Mutating a minibinder against D,D-heptose 1,7-bisphosphate phosphatase

The starting design was a helical minibinder of 90 residues, set against D,D-heptose 1,7-bisphosphate phosphatase from Boudabousia. All structures and outcomes here came from prediction, so any effect on binding is a computed estimate, never a measurement.

Target sequence, possibly one domain of the enzyme: MTTSEPAQGAKPILFVDRDGTLITEPADYVVDSFEKLHFLPHVITSLWQLQNAGWELIIVTNQDGLGDRYSWENFNGPHELMLDIFASQGVTFREVLIDTTYAREGKATRKPGTALVDHLRRDPNIDWNRSAMVGDRMSDAEFGHNLGIGAFVLSSPDPQLNCGTWTWPAITQHLLAGNPIPQQ

Starting binder sequence: MSEELKELFRELLELANEGDIDNILRRIQYFIYRAEKEGKLTEELFQAVKKIVVYIIEKSEDKEYPEQLYNFFKFAGEKYKLEFEDFFKE

Here is the predicted structure of the unmutated complex.
């Protein structure tokens, strides 16, 4: 097995899902109004701590049918407000990567496919060994596996979707302590 | 205080009692965003929102609330070109 060493000063990436991970997922699965926008507990403080510890943040989100079944205008308002709230606390995302396709289209850009991050795979400035995925679904854990990184799966209040046990404070303390990132 | 400000106050008190700073930030920014979009965001309204928030943190024992809220009002003042400074230091 060949391992590549990261460049001196390379930084880990925390890849994060959006719905069910940064903000709550509404009953109709679409955050297309401001009334649906609510943060998960402690997420802003957690990302601030991780960013200050040297983690770069990238959003990777599946937004089924954006531009078709719901509009970019209705998506962008709440999405930009979410980013502004993070920015007000000094939390910035290096990239926001959005797949808009339906699952039935089978696109490699939709998680657990990793094509949205192909431009990062050979970047020597990324410390892949410390990089991780955080999401709320098994497809997020599979995305991490397919990318060769560990993953944390958050608990969900929906018992049919609940496949993880992590919370943002627990993930943060785990990573700050330098503990091994969970693998499939 | 307007009915909109009274409702904001009630909602922020509930969020503060729950210890939900992240959604306090969301609710305040949504209120300000909506006021700006409707052409109602004035210095007086911005300061009124600040006064509500200051009152709420004076009832809180969480010292991190003041810093996070200070960061927000600084950010919002710059974004909307409103006077922010001073009250959290006094």
């Amino acid at each position: 097995m060949t391992t590549s060493e990261p460049a001196q000063g390379a930084k880990p990436i925390l890849f994060v899902d959006r719905d069910g991970t940064l903000i709550t997922e509404p009953a109709d699965y679409v955050v297309d109004s401001f009334e649906k926008l609510h943060f998960l507990p402690h997420v802003i403080t957690s990302l601030w701590q991780l960013q200050n510890a040297g983690w770069e943040l990238i959003i990777v989100t599946n937004q089924d049918g954006l531009g078709d079944r719901y509009s970019w205008e209705n998506f962008n308002g709440p999405h930009e407000l979410m980013l502004d709230i993070f920015a007000s606390q000094g939390v910035t995302f290096r990239e926001v990567l959005i797949d808009t396709t339906y699952a039935r289209e089978g696109k490699a850009t939709r998680k657990p496919g990793t094509a949205l991050v192909d431009h990062l795979r050979r970047d020597p400035n990324i410390d892949w060994n410390r990089s991780a995925m955080v999401g709320d679904r098994m497809s997020d854990a599979e995305f991490g596996h397919n990318l060769g990184i560990g993953a944390f799966v958050l608990s969900s209040p929906d018992p049919q979707l609940n496949c993880g046990t992590w919370t943002w404070p627990a993930i943060t303390q785990h990573l700050l302590a330098g503990n091994p990132i969970p693998q499939q | 205080m307007s009915e909109e400000l009274k409702e904001l106050f009630r909602e922020l008190l509930e969020l503060a009692n729950e210890g939900d700073i992240d959604n306090i930030l969301r609710r305040i920014q949504y209120f300000i965003y909506r006021a700006e979009k409707e052409g109602k965001l004035t210095e007086e309204l911005f300061q009124a929102v600040k006064k509500i928030v200051v009152y709420i943190i004076e009832k809180s024992e969480d010292k991190e609330y003041p810093e996070q809220l200070y960061n927000f009002f600084k950010f919002a003042g710059e974004k909307y070109k409103l006077e922010f400074e001073d009250f959290f230091k006094e």

The binder's second helix lay across the target's Leu37 to His42 loop and nearby helical residues, including Phe34, Ile44, Leu81 and Ile85. Its fourth helix met the target between Asp84 and Gln89. Each round made one mutation in the best design so far and was compared with that design.

The first round made L25A in the binder's second helix, where Leu25 rested against the target's Gln89. The design ranked lower. Alanine kept no steady contact with the target, probably because a methyl group could not span the gap.

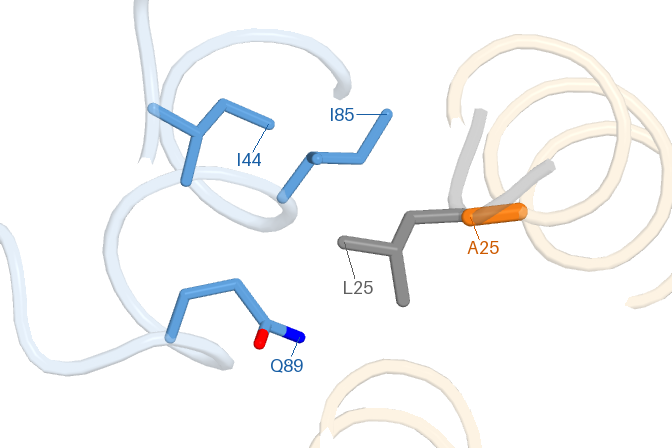
L25A near the target's Ile44, Ile85 and Gln89, with the old side chain gray, the new one orange and target residues blue. Each close-up shows one of several predicted models, with close polar atoms joined by dashes; the text goes by what most predictions agree on, which may be fewer bonds.

L25I replaced the same Gln89 contact with leucine's isomer, and it too ranked lower. Isoleucine only grazed the target's Ile85, Ser88 and Gln89, and binder Asp22 lost its hydrogen bond to the target's His42 backbone. Leucine's shape seemed to matter as well as its size.

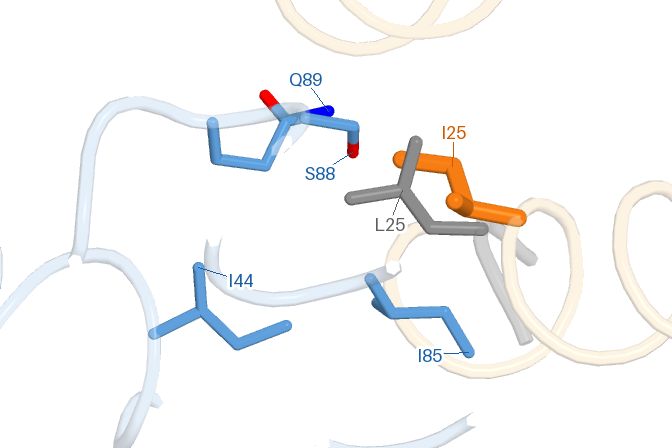
L25I with the target's Ile44, Ile85, Ser88 and Gln89.

In the fourth helix, F75L changed a ring that lay over the target's Asp84, Ala87 and Ser88. This design ranked far lower, and the complex could no longer be placed with confidence. Leucine may have lacked the broad, flat face needed to cover that helical surface.

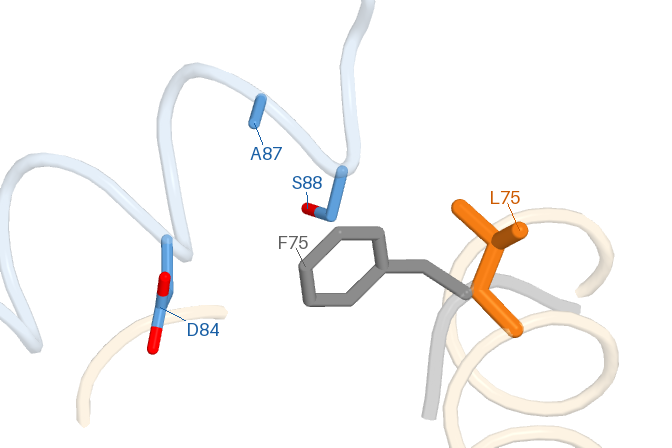
F75L beside the target's Asp84, Ala87 and Ser88.

Binder Asp22, in the second helix, touched the target's Phe39 and Ile44 and hydrogen-bonded to the backbone of His42, Val43 and Ile44. With D22V the design ranked far lower, and no reliable binding arrangement emerged. A carboxylate can accept hydrogen bonds from backbone NH groups, which valine would presumably leave unsatisfied.

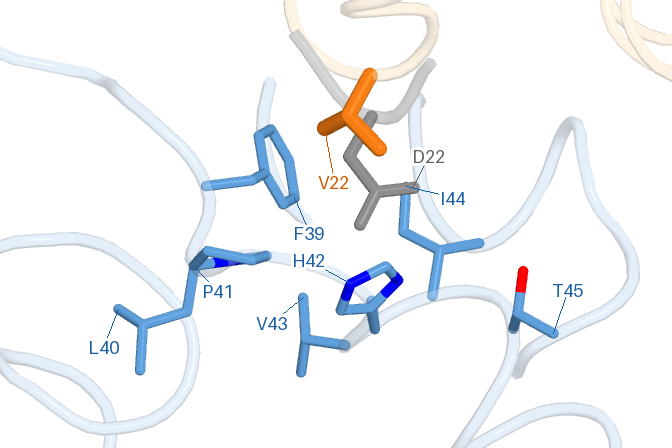
D22V against the target's stretch from Phe39 to Thr45.

The next round made Y30L, further along that helix, where Tyr30 leaned on the target's Phe34. It ranked higher and became the best design so far. Leucine kept Phe34 and also reached Leu81, while binder Arg34 gained a salt bridge to the target's Glu35. A compact nonpolar side chain probably nested better between the two hydrophobic residues.

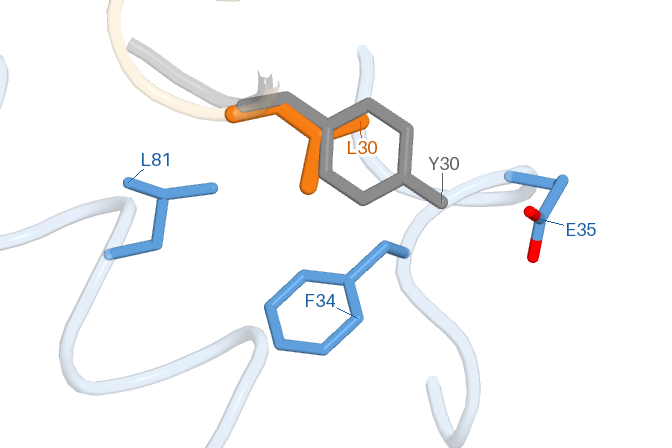
Y30L with the target's Phe34, Glu35 and Leu81.

On the design now carrying Leu30, F75M revisited the ring covering the target's Asp84, Ala87 and Ser88. The result ranked lower. Methionine held only Ser88, suggesting that a flexible chain, like leucine's branched one, was a poor substitute for an aromatic face.

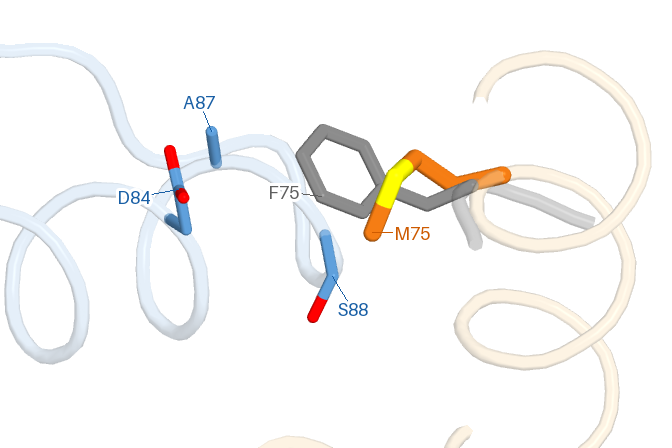
F75M near the target's Asp84, Ala87 and Ser88.

L30K put a charge where binder Leu30 met the target's Phe34 and Leu81. It ranked far lower, leaving the binder's placement uncertain. Although the target's acidic Glu35 was nearby, the cost of pushing a charge into a hydrophobic patch likely dominated.

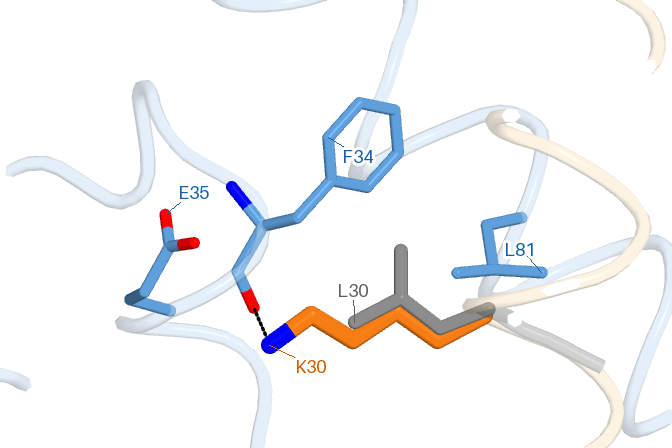
L30K among the target's Phe34, Glu35 and Leu81.

N71S shortened a fourth-helix residue that only brushed the target's Ser88 and Gln89. The design ranked about the same, and Asn71 stayed. Serine brushed the same residues, while binder Phe72 settled against Ser88 and binder Gln68 lost its packing against Gln89. These shifts may have offset each other.

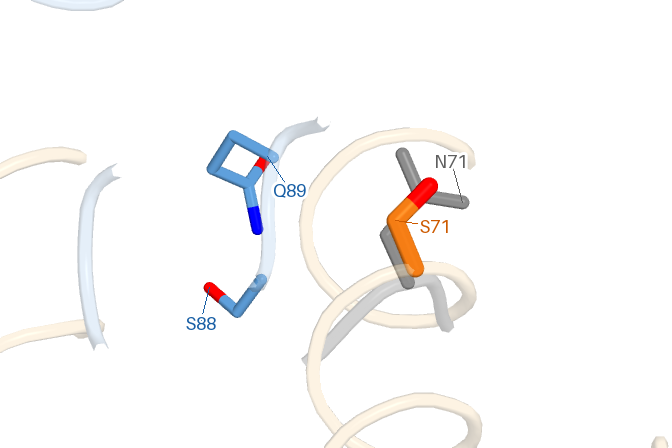
N71S beside the target's Ser88 and Gln89.

Lys79, also in the binder's fourth helix, formed a salt bridge with the target's Asp84. K79W ranked far lower. Tryptophan found no lasting contact, and binder Phe75 lost touch with Asp84. Either the missing charge or the added bulk could have been responsible.

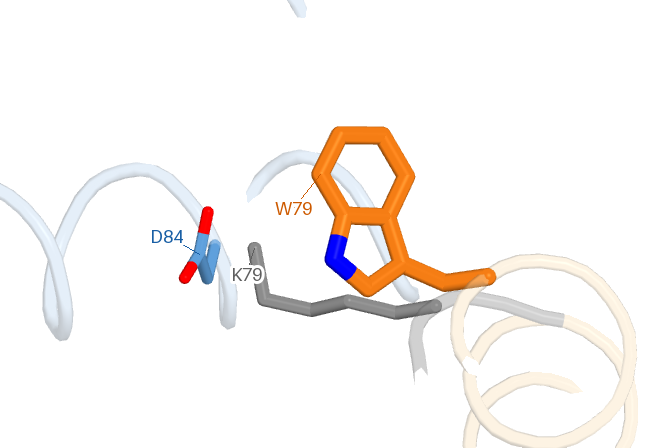
K79W near the target's Asp84.

D22I returned to binder Asp22, which in the best design so far touched the target's Phe39 and Ile44 and hydrogen-bonded to the His42 and Val43 backbone. The mutant ranked lower. Isoleucine preserved the packing but lost the hydrogen bonds. It fared less poorly than valine had, yet both results suggested that nonpolar contact could not replace this polar anchor.

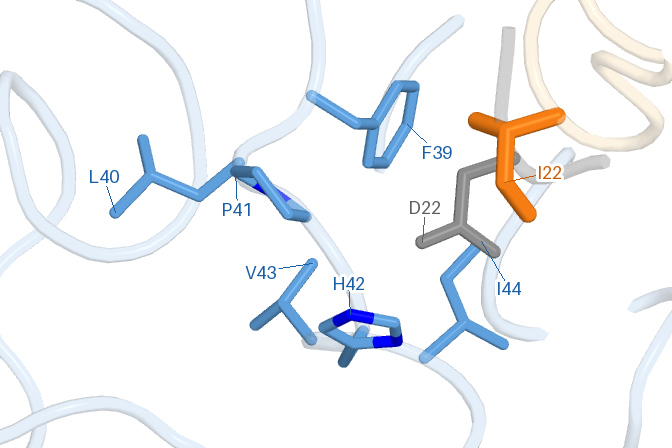
D22I against the target's stretch from Phe39 to Ile44.

F72L altered a fourth-helix ring in only faint contact with the target's Ser88 and Gln89. This design ranked far higher, and Leu72 was carried forward with Leu30. Leucine touched the same residues just as lightly, so the contacts did not explain the gain. Better packing within the binder was one possibility.

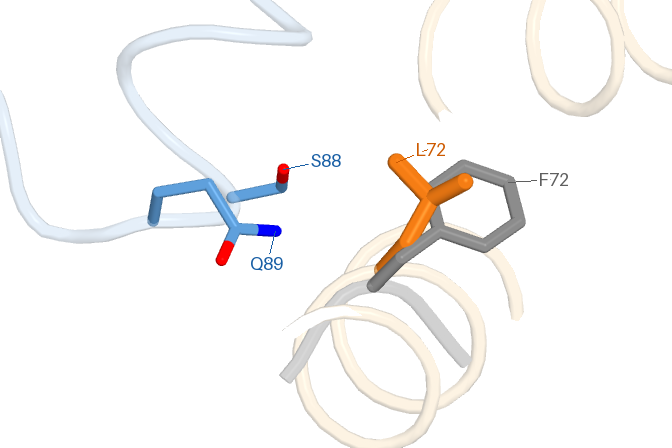
F72L with the target's Ser88 and Gln89.

Back in the second helix, Q29N removed a methylene from a glutamine lying against the target's Leu81 and Ile85. It ranked lower. Asparagine reached only Ile85, and binder Arg26 no longer packed against the target's Leu37 and His38. Glutamine's length probably let it cover the hydrophobic surface while helping to seat its neighbour.

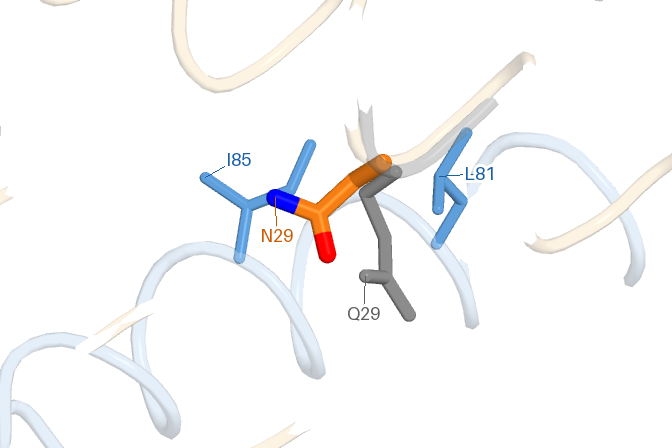
Q29N beside the target's Leu81 and Ile85.

One helical turn away, binder Tyr33 by then touched the target's Phe34 and Leu81. Removing its hydroxyl with Y33F left the ranking essentially unchanged, and tyrosine was retained. Phenylalanine kept Phe34 but not Leu81, so the hydroxyl appeared to add little.

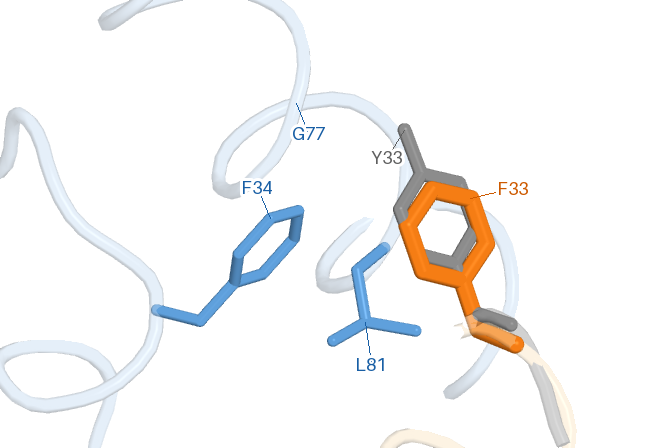
Y33F with the target's Phe34, Gly77 and Leu81.

K79L again replaced the lysine paired with the target's Asp84. The design ranked about level with the best so far, which kept Lys79. Leucine hardly reached Asp84. The salt bridge therefore looked dispensable, and tryptophan's earlier penalty more likely came from its bulk.

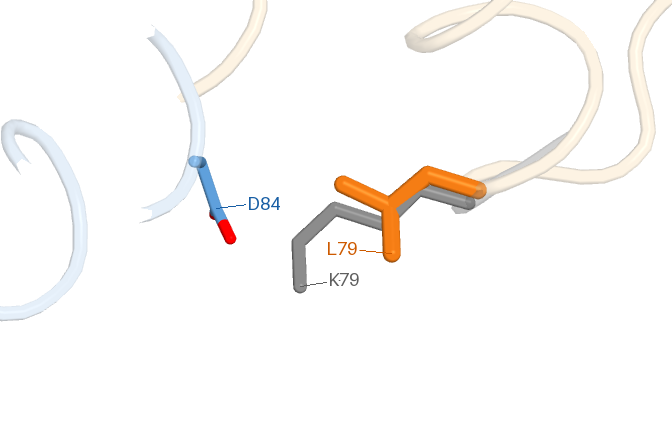
K79L near the target's Asp84.

L30V shortened the binder residue resting on the target's Phe34 and Leu81, and the design ranked lower. Valine still touched both, so the contacts alone did not account for the drop. It may have filled the space less fully, and its branching next to the backbone is less suited to a helix.

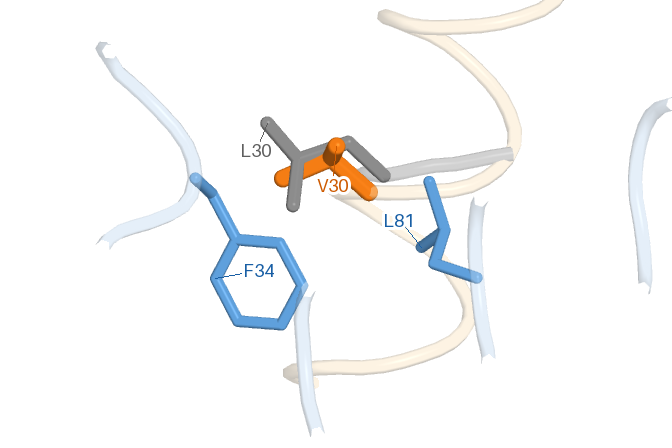
L30V beside the target's Phe34 and Leu81.

In the fourth helix, binder Gln68 lay against the target's Gln89 and hydrogen-bonded to it through its own backbone. Q68M ranked higher and was kept. Methionine preserved both interactions and added contact with the target's Thr45, while binder Asn23 gained packing against the target's His38 and Phe39. Since the hydrogen bond did not need the side-chain amide, a nonpolar chain of similar length could probably add packing at little cost.

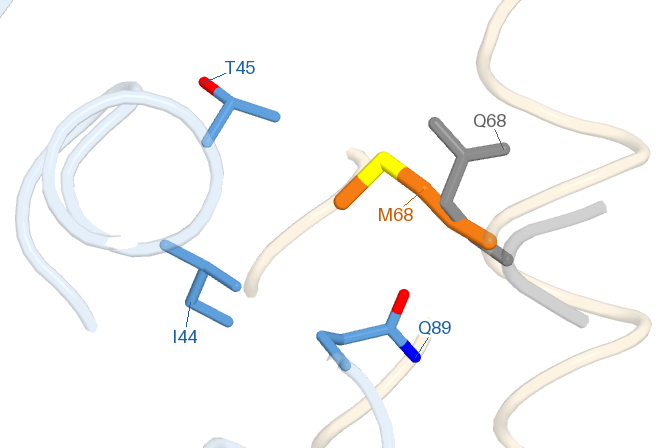
Q68M with the target's Ile44, Thr45 and Gln89.

The best design overall combined Y30L, F72L and Q68M. It ranked far higher than the start, and its interface was predicted with confidence.

Final binder sequence: MSEELKELFRELLELANEGDIDNILRRIQLFIYRAEKEGKLTEELFQAVKKIVVYIIEKSEDKEYPEMLYNLFKFAGEKYKLEFEDFFKE

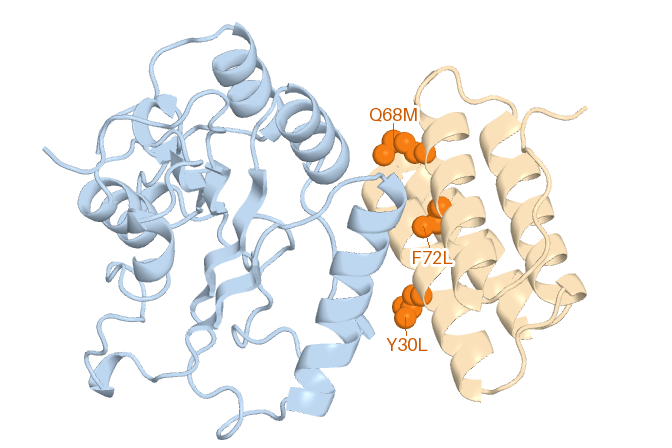
The whole final complex, with the target pale blue, the binder pale orange and side chains differing from the start as orange spheres.

Against this target, the predictions favored polar anchors along the loop and well-fitted packing on the helices. Binder position 22 did best as aspartate, which still hydrogen-bonded to the target's His42 backbone in the final design. Binder Asn23 and Arg26 bonded to the backbone of the target's Phe39 and Leu37, respectively, though neither was mutated. Over the target's Phe34, Leu81 and Ile85, the preferred binder residues were leucine at 30, the longer glutamine at 29, and either tyrosine or phenylalanine at 33. Along the target's Asp84 to Gln89, the predictions favored phenylalanine at binder position 75, leucine at 25, and methionine at 68, which also reached Thr45. Leucine at 72 was strongly favored despite its slight contact, while position 71 tolerated serine and position 79 leucine.

The predictions weighed against nonpolar replacements at binder position 22, lysine at 30, tryptophan at 79, loss of the ring at 75, and shorter or beta-branched side chains at 25, 29 and 30.